A minibinder against a YhcG N-terminal domain-containing protein

The starting design is an 80-residue minibinder that lays its second helix across a largely helical face of its target, a YhcG N-terminal domain-containing protein from Bacteroidales.

Target sequence: MEKNKIQHLNITTDKLFDDIRNIIEQGRRQAYAATNQIVLLTYWHIGRRIVEEEQHGKARAQYGTRLIKTLAEQLVPKYGATFCKRNLDYFRQFYLCFNDLERLYRLQTLRPKSGM

Starting binder sequence: DEEIREAFREFYRRFREDYERFREELERKEEQLDEVDDESEEGRERREILIFEIIQAMPDFIALFIINYIELQAELAALA

Folding the sequences together gives this model.
């Protein structure tokens, strides 16, 4: 077994390993970012729909509180604790804070680099 | 099979770490939110940041879980 043959094989394997590792890591980062964005937008749209319903109600404060409680009682048994009253209220607040393009740009500025 | 059991142990280890980090971050941010002065402009801006961070913690955790679950399924398929 010649030294040059072994060294050449090791260098090729190291470069191949690094290239494949980078491809794997990039794929994981992309999957993370896409999943995060889908879930975040889902929560934003839930918040939007709750706010729209509150705006159609006659007694805003009282209607809104009862509305979210009722929604959670219906959603949690079917979709899980993620849609508890506390979280639905956070979705509503999220939409209220970031409900237009300029606010969405502010959101992007405040976001740390996504993914791993 | 020991390789299969190790795959499940590693998945649950990662899930526990991610869940504990998520819970601790959420609790810390909620405590900070309770302390915000809503009557100042600086306080209102801080409230918006905290709400974003609280909201972001949930999809961050969910994304980690889904990716780890997909990787577990791929590993189990390879061991079969």
């Amino acid at each position: 077994m010649e030294k040059n043959k072994i060294q050449h094989l090791n260098i090729t394997t190291d470069k191949l390993f690094d290239d494949i590792r980078n491809i794997i890591e990039q794929g994981r980062r992309q999957a993370y970012a896409a999943t995060n964005q889908i879930v975040l937008l889902t929560y934003w749209h839930i918040g939007r729909r709750i706010v729209e319903e509150e705006q159609h109600g006659k007694a805003r404060a009282q209607y809104g509180t009862r509305l979210i409680k009722t929604l959670a009682e219906q959603l949690v048994p079917k979709y899980g604790a993620t849609f508890c009253k506390r979280n639905l209220d956070y979705f509503r607040q999220f939409y209220l804070c970031f409900n237009d393009l300029e606010r969405l740009y502010r959101l992007q500025t405040l976001r740390p680099k996504s993914g791993m | 099979d020991e390789e299969i059991r190790e795959a499940f142990r590693e998945f649950y280890r990662r899930f526990r770490e991610d869940y504990e980090r998520f819970r601790e971050e959420l609790e810390r941010k909620e405590e900070q939110l309770d302390e915000v002065d809503d009557e100042s402009e600086e306080g209102r801006e801080r409230r918006e940041i905290l709400i974003f961070e609280i909201i972001q913690a949930m999809p961050d955790f969910i994304a980690l879980f889904i990716i780890n679950y997909i990787e577990l399924q791929a590993e189990l398929a390879a061991l079969a």

Along that helix, binder Ile51, Phe52, Ile54, Ile55 and Met58 meet an aromatic-rich patch that includes target Tyr90, Phe91, Phe94 and Phe98. Binder Pro59, Ile62, Ala63 and Ile67 follow the target helix running through Tyr32, Asn36 and Val39. Around these contacts, binder Glu30, Glu48 and Glu71 form salt bridges with target Arg86, Arg103 and Arg28, respectively.

The structures and the effect of every substitution are computed, not measured. Each mutant is made from, and compared with, the current lead, which at first is the starting design.

The substitution p.Met58Leu alters a methionine that rests against target Tyr43, Asn87 and Phe91. The mutant ranks far lower. It has no reliable predicted placement, so its contacts cannot be read. Leucine is also hydrophobic, but its shorter, earlier-branching side chain may fit poorly where a slender one lies.

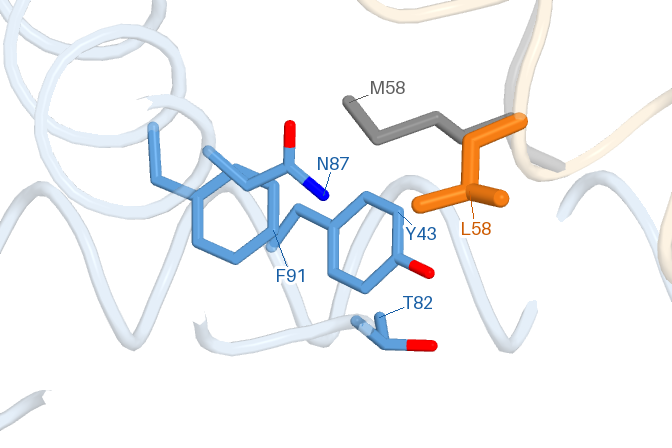
The p.Met58Leu site, with the old side chain in gray, the new one in orange, and target Tyr43, Asn87 and Phe91 in blue. In every panel, a dashed line is a polar contact in that particular model; the text goes by what most predictions agree on, which may be fewer bonds.

In p.Ile51Leu, an isoleucine touching target Gln93 and Phe94 becomes its isomer. The ranking is about the same, and the current lead keeps isoleucine. Leucine retains both contacts and adds target Cys97, suggesting that either aliphatic shape serves here.

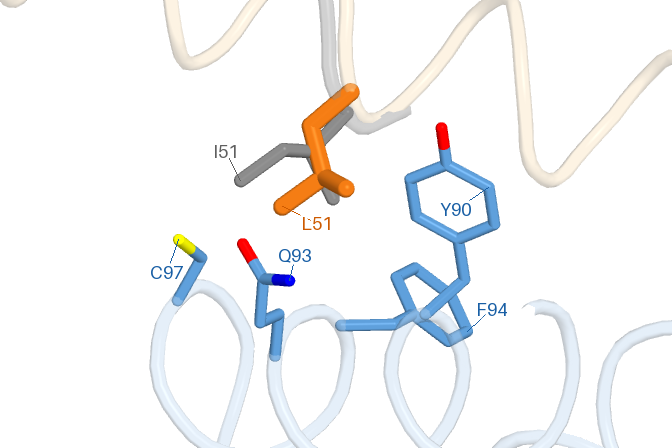
The p.Ile51Leu site beside target Gln93, Phe94 and Cys97.

Binder Asp60 hydrogen-bonds to target Tyr32 and Asn36, and p.Asp60Glu lengthens it by one methylene. This mutant ranks lower. Glutamate leans on Tyr32 but makes neither bond, probably because the extra length puts its carboxylate out of position.

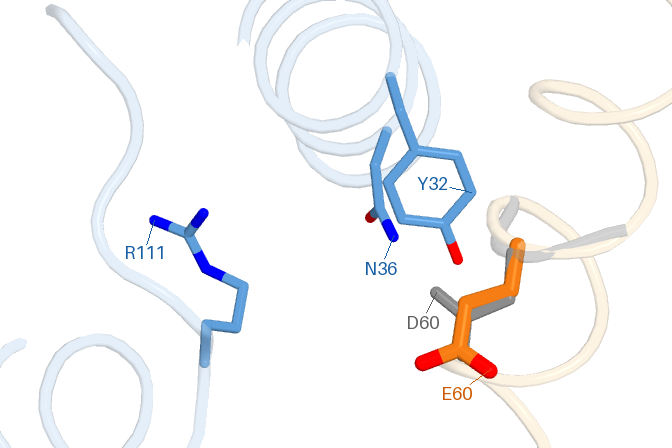
The p.Asp60Glu substitution with target Tyr32, Asn36 and Arg111.

With p.Phe52Leu, the binder exchanges a ring that sits among target Phe98, Leu107 and Arg111 for an aliphatic group. The result ranks lower. Leucine keeps those neighbors and also reaches target Leu110, so the broad, flat shape of phenylalanine seems to matter more than how many residues it touches.

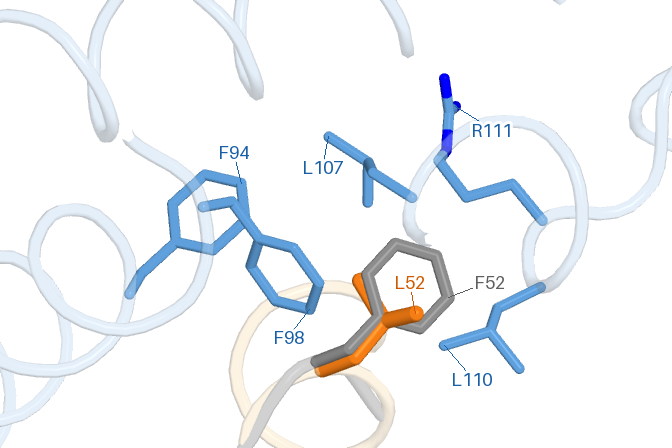
The p.Phe52Leu site among target Phe98, Leu107, Leu110 and Arg111.

The methyl group of binder Ala63 lies against target Tyr32, Thr35 and Asn36, and p.Ala63Met puts a longer chain there. It ranks far lower, and the complex cannot be modelled with confidence. The helices likely approach too closely here to admit methionine.

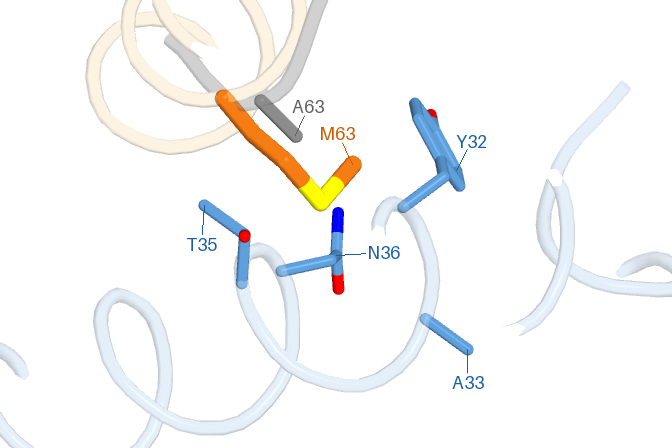
The p.Ala63Met mutant laid onto the earlier pose, with target Tyr32, Thr35 and Asn36.

The substitution p.Phe52Met returns to the ring beside target Phe98, Leu107 and Arg111. This mutant ranks far lower. No dependable arrangement emerges, but as with leucine, hydrophobic character alone appears unable to replace the rigid aromatic surface.

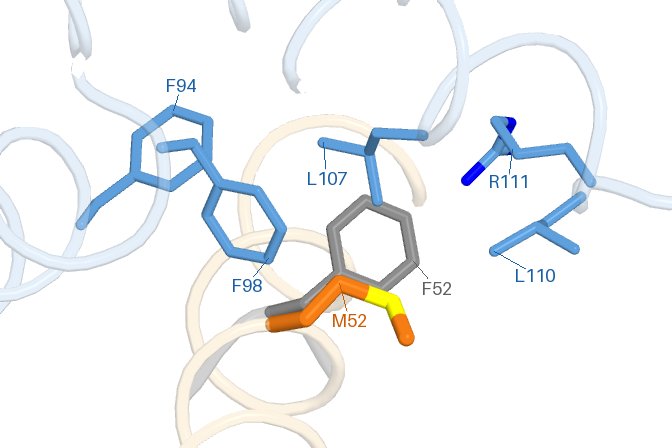
The p.Phe52Met site with target Phe98, Leu107 and Arg111.

Binder Glu71 forms a salt bridge with target Arg28, and p.Glu71Tyr replaces it with a neutral aromatic residue. The design ranks lower. Tyrosine still lies against the arginine, but that contact presumably does not repay the lost charge pairing.

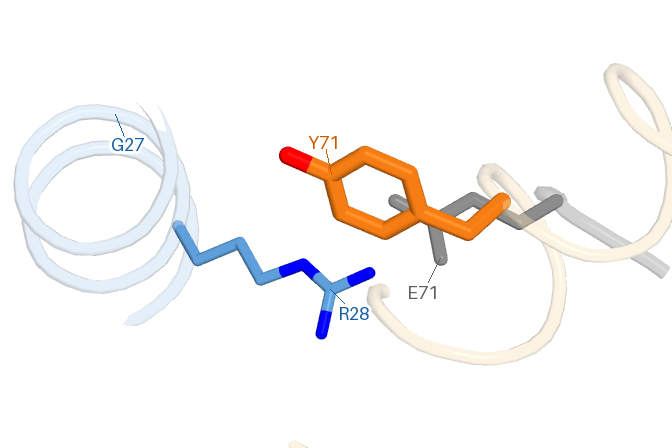
The p.Glu71Tyr site near target Gly27 and Arg28, with the old binder laid onto the new pose.

On the binder's first helix, p.Glu30Arg reverses the charge of a residue that pairs with target Arg86 and both touches and hydrogen-bonds to target Tyr90. It ranks below the current lead. The new arginine sits against Arg86 and no longer engages Tyr90, so repulsion and the missing bonds probably both contribute.

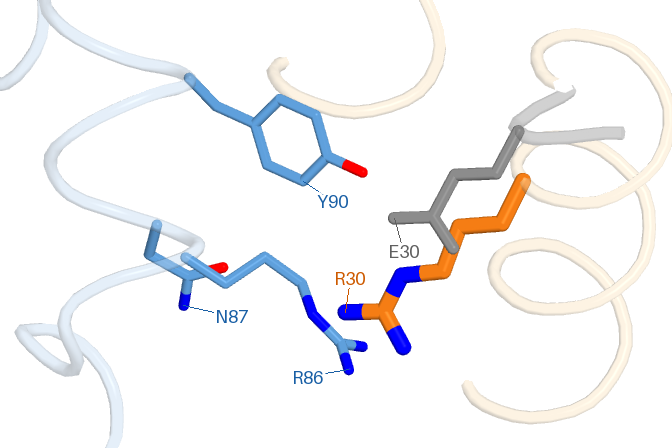
The p.Glu30Arg substitution beside target Arg86, Asn87 and Tyr90.

In p.Ile55Leu, the branch point moves in a side chain nestled against target Tyr90, Phe91 and Phe94. The mutant ranks far lower, leaving its position on the target uncertain. The same exchange is tolerated at binder position 51, which suggests that this aromatic cluster is much more selective about shape.

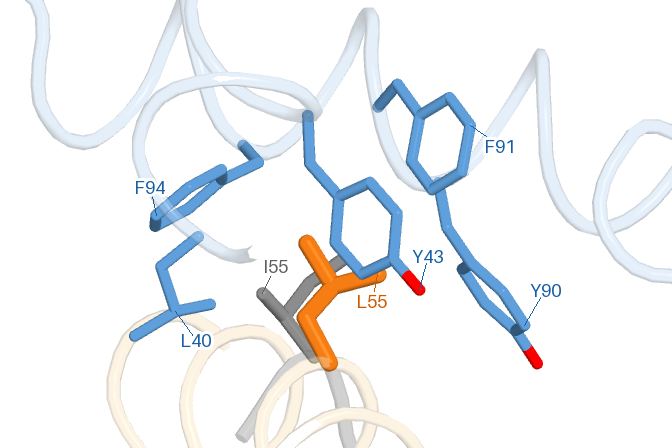
The p.Ile55Leu site against target Tyr90, Phe91 and Phe94.

Binder Gln56 hydrogen-bonds to target Asn36 and contacts target Arg111, and p.Gln56Asp makes it shorter and negatively charged. This ranks far lower, with no trustworthy pose to inspect. Aspartate may fall short of those partners while placing a charge where water has limited access.

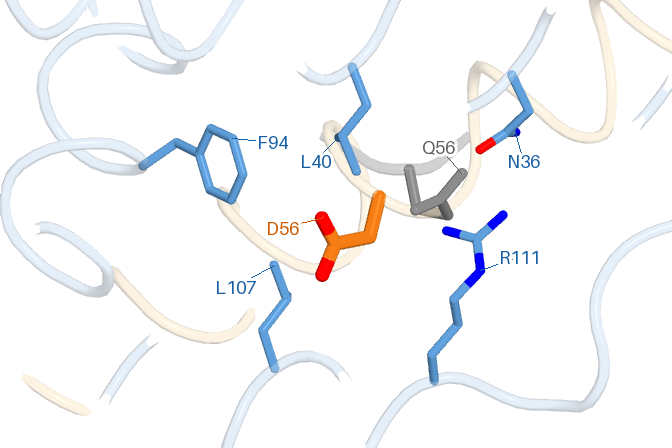
The p.Gln56Asp mutant laid onto the earlier pose, with target Asn36, Leu40 and Arg111.

The substitution p.Arg47His changes an arginine that only grazes target Gln93. The mutant ranks higher and becomes the current lead, so His47 is carried forward. Histidine hydrogen-bonds to Gln93, perhaps because its compact ring presents a polar group at a suitable distance. Removing a positive charge near an arginine-bearing target surface could also help.

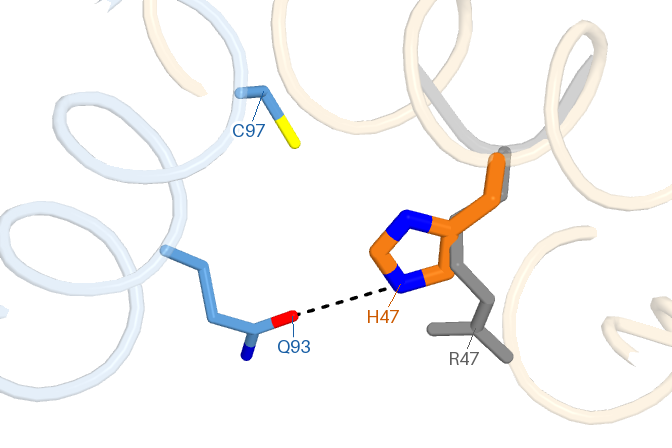
The p.Arg47His site next to target Gln93 and Cys97.

Binder Ile62 touches target Val39, and p.Ile62Phe enlarges it to an aromatic residue. The result ranks lower than the new lead. Phenylalanine still touches only Val39, while binder Asp60 gains a contact with target Tyr32. These contacts do not explain the drop.

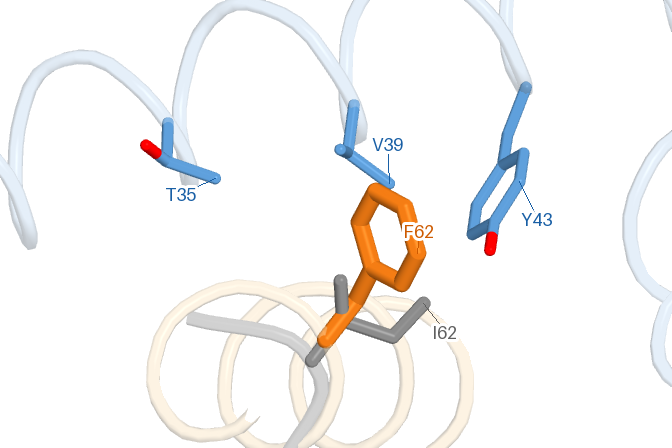
The p.Ile62Phe substitution with target Thr35, Val39 and Tyr43.

With p.Pro59Arg, a long, charged residue replaces a proline surrounded by target Asn36, Val39, Leu40 and Tyr43. It ranks far lower. Arginine loses Tyr43, and binder Gln56 and Asp60 both lose their hydrogen bonds to Asn36, although binder Phe52 gains target Phe94 and binder Met58 gains target Tyr90. Bulk and charge in this mostly nonpolar site likely disturb the neighboring bonds.

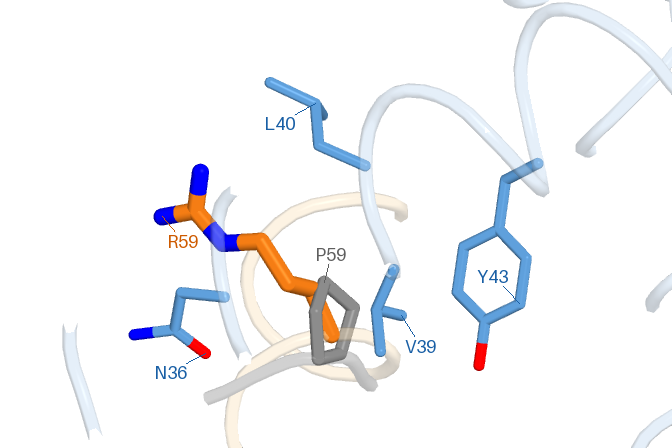
The p.Pro59Arg site among target Asn36, Val39, Leu40 and Tyr43.

In the current lead, binder Phe52 contacts target Phe98 and Leu107, and p.Phe52Pro swaps it for proline. The mutant ranks far lower and cannot be placed reliably. Like the other replacements here, it removes the aromatic ring, and proline may also distort the helix because it lacks a backbone amide hydrogen.

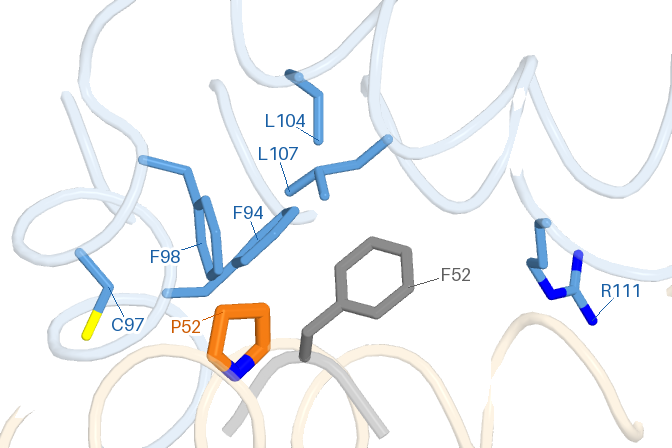
The p.Phe52Pro mutant laid onto the earlier pose, with target Phe94, Phe98 and Leu107.

Binder Arg14 lies near the similarly charged target Arg28, and p.Arg14Glu makes it negative. This design ranks lower. The glutamate finds no stable partner on the target, and contact with target Tyr32 is gained by binder Asp60 but lost by binder Ile67. The cause is unclear, but reversing a charge evidently does not guarantee a salt bridge.

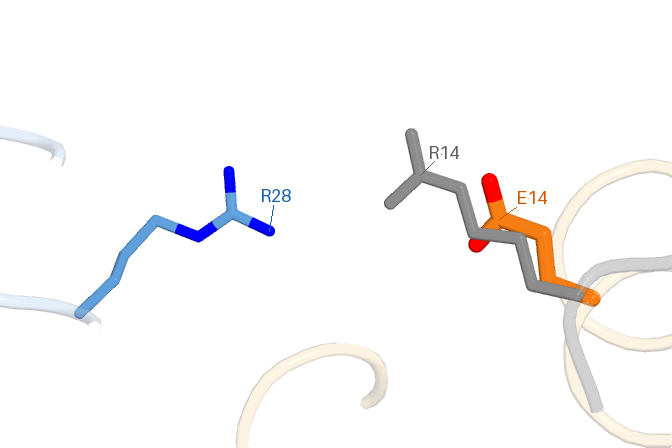
The p.Arg14Glu substitution and target Arg28.

The substitution p.Ile55Phe introduces a ring where isoleucine meets target Tyr90, Phe91 and Phe94. It ranks lower. Phenylalanine keeps Phe91 and Phe94, leaves Tyr90, and reaches target Leu40, Tyr43 and Trp44. Among other shifts, the hydrogen bonds from binder His47 to target Gln93 and from binder Gln56 to target Asn36 disappear. Taken with the leucine mutant, this suggests that isoleucine's particular shape lets the surrounding interface settle.

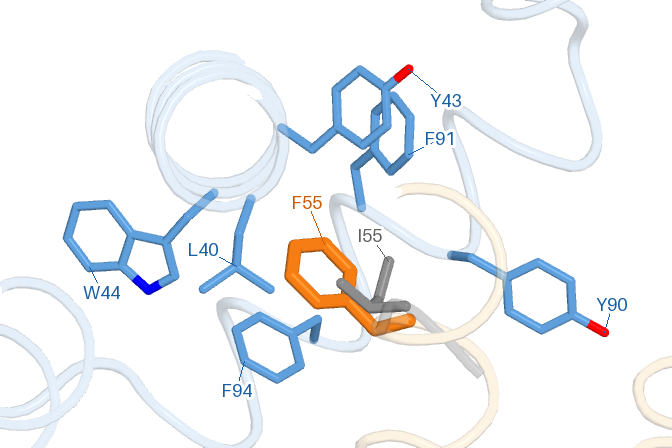
The p.Ile55Phe site with target Leu40, Tyr43, Trp44, Tyr90, Phe91 and Phe94.

In p.Pro59Val, valine replaces the proline lying against target Asn36, Val39, Leu40 and Tyr43. The mutant ranks higher and becomes the current lead, carrying both His47 and Val59. Valine keeps all those neighbors, while binder Met58 trades target Tyr43 for Tyr90 and binder His47 loses its bond to target Gln93. Unlike arginine, valine is compact and nonpolar, so it probably fills the site while restoring a backbone hydrogen bond that proline cannot make.

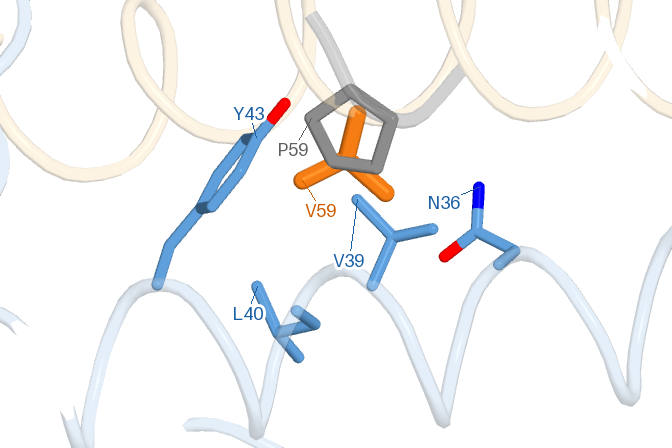
The p.Pro59Val site among target Asn36, Val39, Leu40 and Tyr43.

Binder Met58 now rests on target Asn87, Tyr90 and Phe91, and p.Met58Gln gives it a polar side chain of similar length. The ranking is essentially unchanged, so methionine stays. Glutamine exchanges that packing for a hydrogen bond to Asn87, while binder Asp60 gains a salt bridge to target Arg111 and binder Ile62 reaches target Tyr43. Set against leucine, tested in an earlier lead, this hints that reach and flexibility count for more here than hydrophobicity.

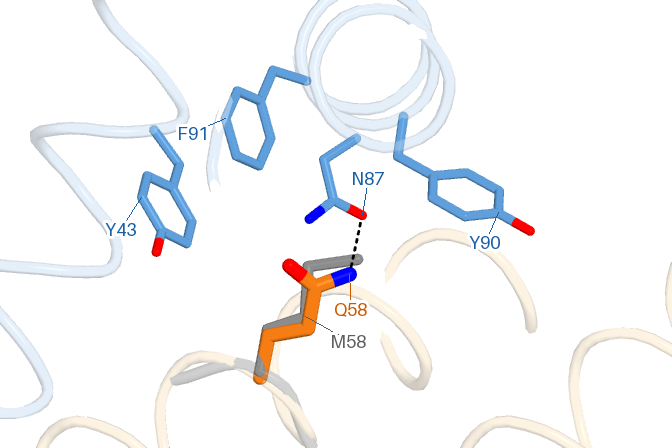
The p.Met58Gln substitution with target Tyr43, Asn87, Tyr90 and Phe91.

The best design overall is p.Arg47His + p.Pro59Val, which ranks far higher than the start and has a confidently predicted interface.

Final binder sequence: DEEIREAFREFYRRFREDYERFREELERKEEQLDEVDDESEEGRERHEILIFEIIQAMVDFIALFIINYIELQAELAALA

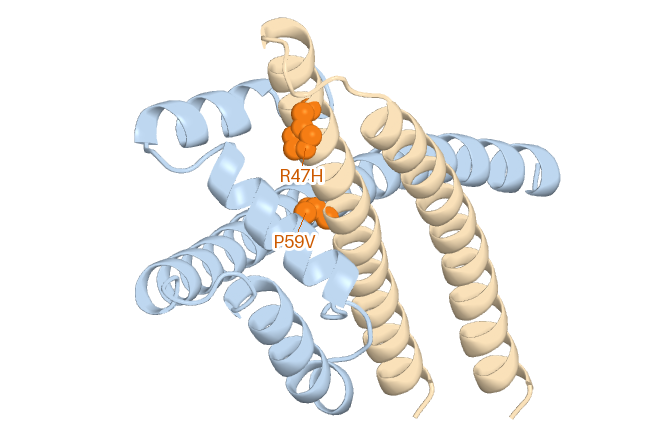
The whole final complex, with the target in pale blue, the binder in pale orange, and binder His47 and Val59 as orange spheres.

For this target, the predictions favor a helix with a closely fitted nonpolar core. On the binder, that means an aromatic Phe52 against target Phe98 and Leu107, Ile55 against target Tyr90, Phe91 and Phe94, a compact valine at position 59, and a small Ala63 beside target Tyr32, Thr35 and Asn36. Binder position 58 accepts the long, flexible methionine or glutamine, and position 51 takes isoleucine or leucine.

Around that core, the predictions favor keeping binder Gln56 and Asp60, along with Glu30 near target Arg86 and Tyr90 and Glu71 opposite target Arg28. Histidine is preferred to arginine at binder position 47, although its hydrogen bond does not persist in the final design. The changes to avoid in the binder are losing the ring at 52, leucine at 55 or 58, large side chains at 55, 59, 62 or 63, and charge reversal at 14 or 30. Throughout, side-chain shape is a better guide to predicted binding than chemical similarity or added contacts.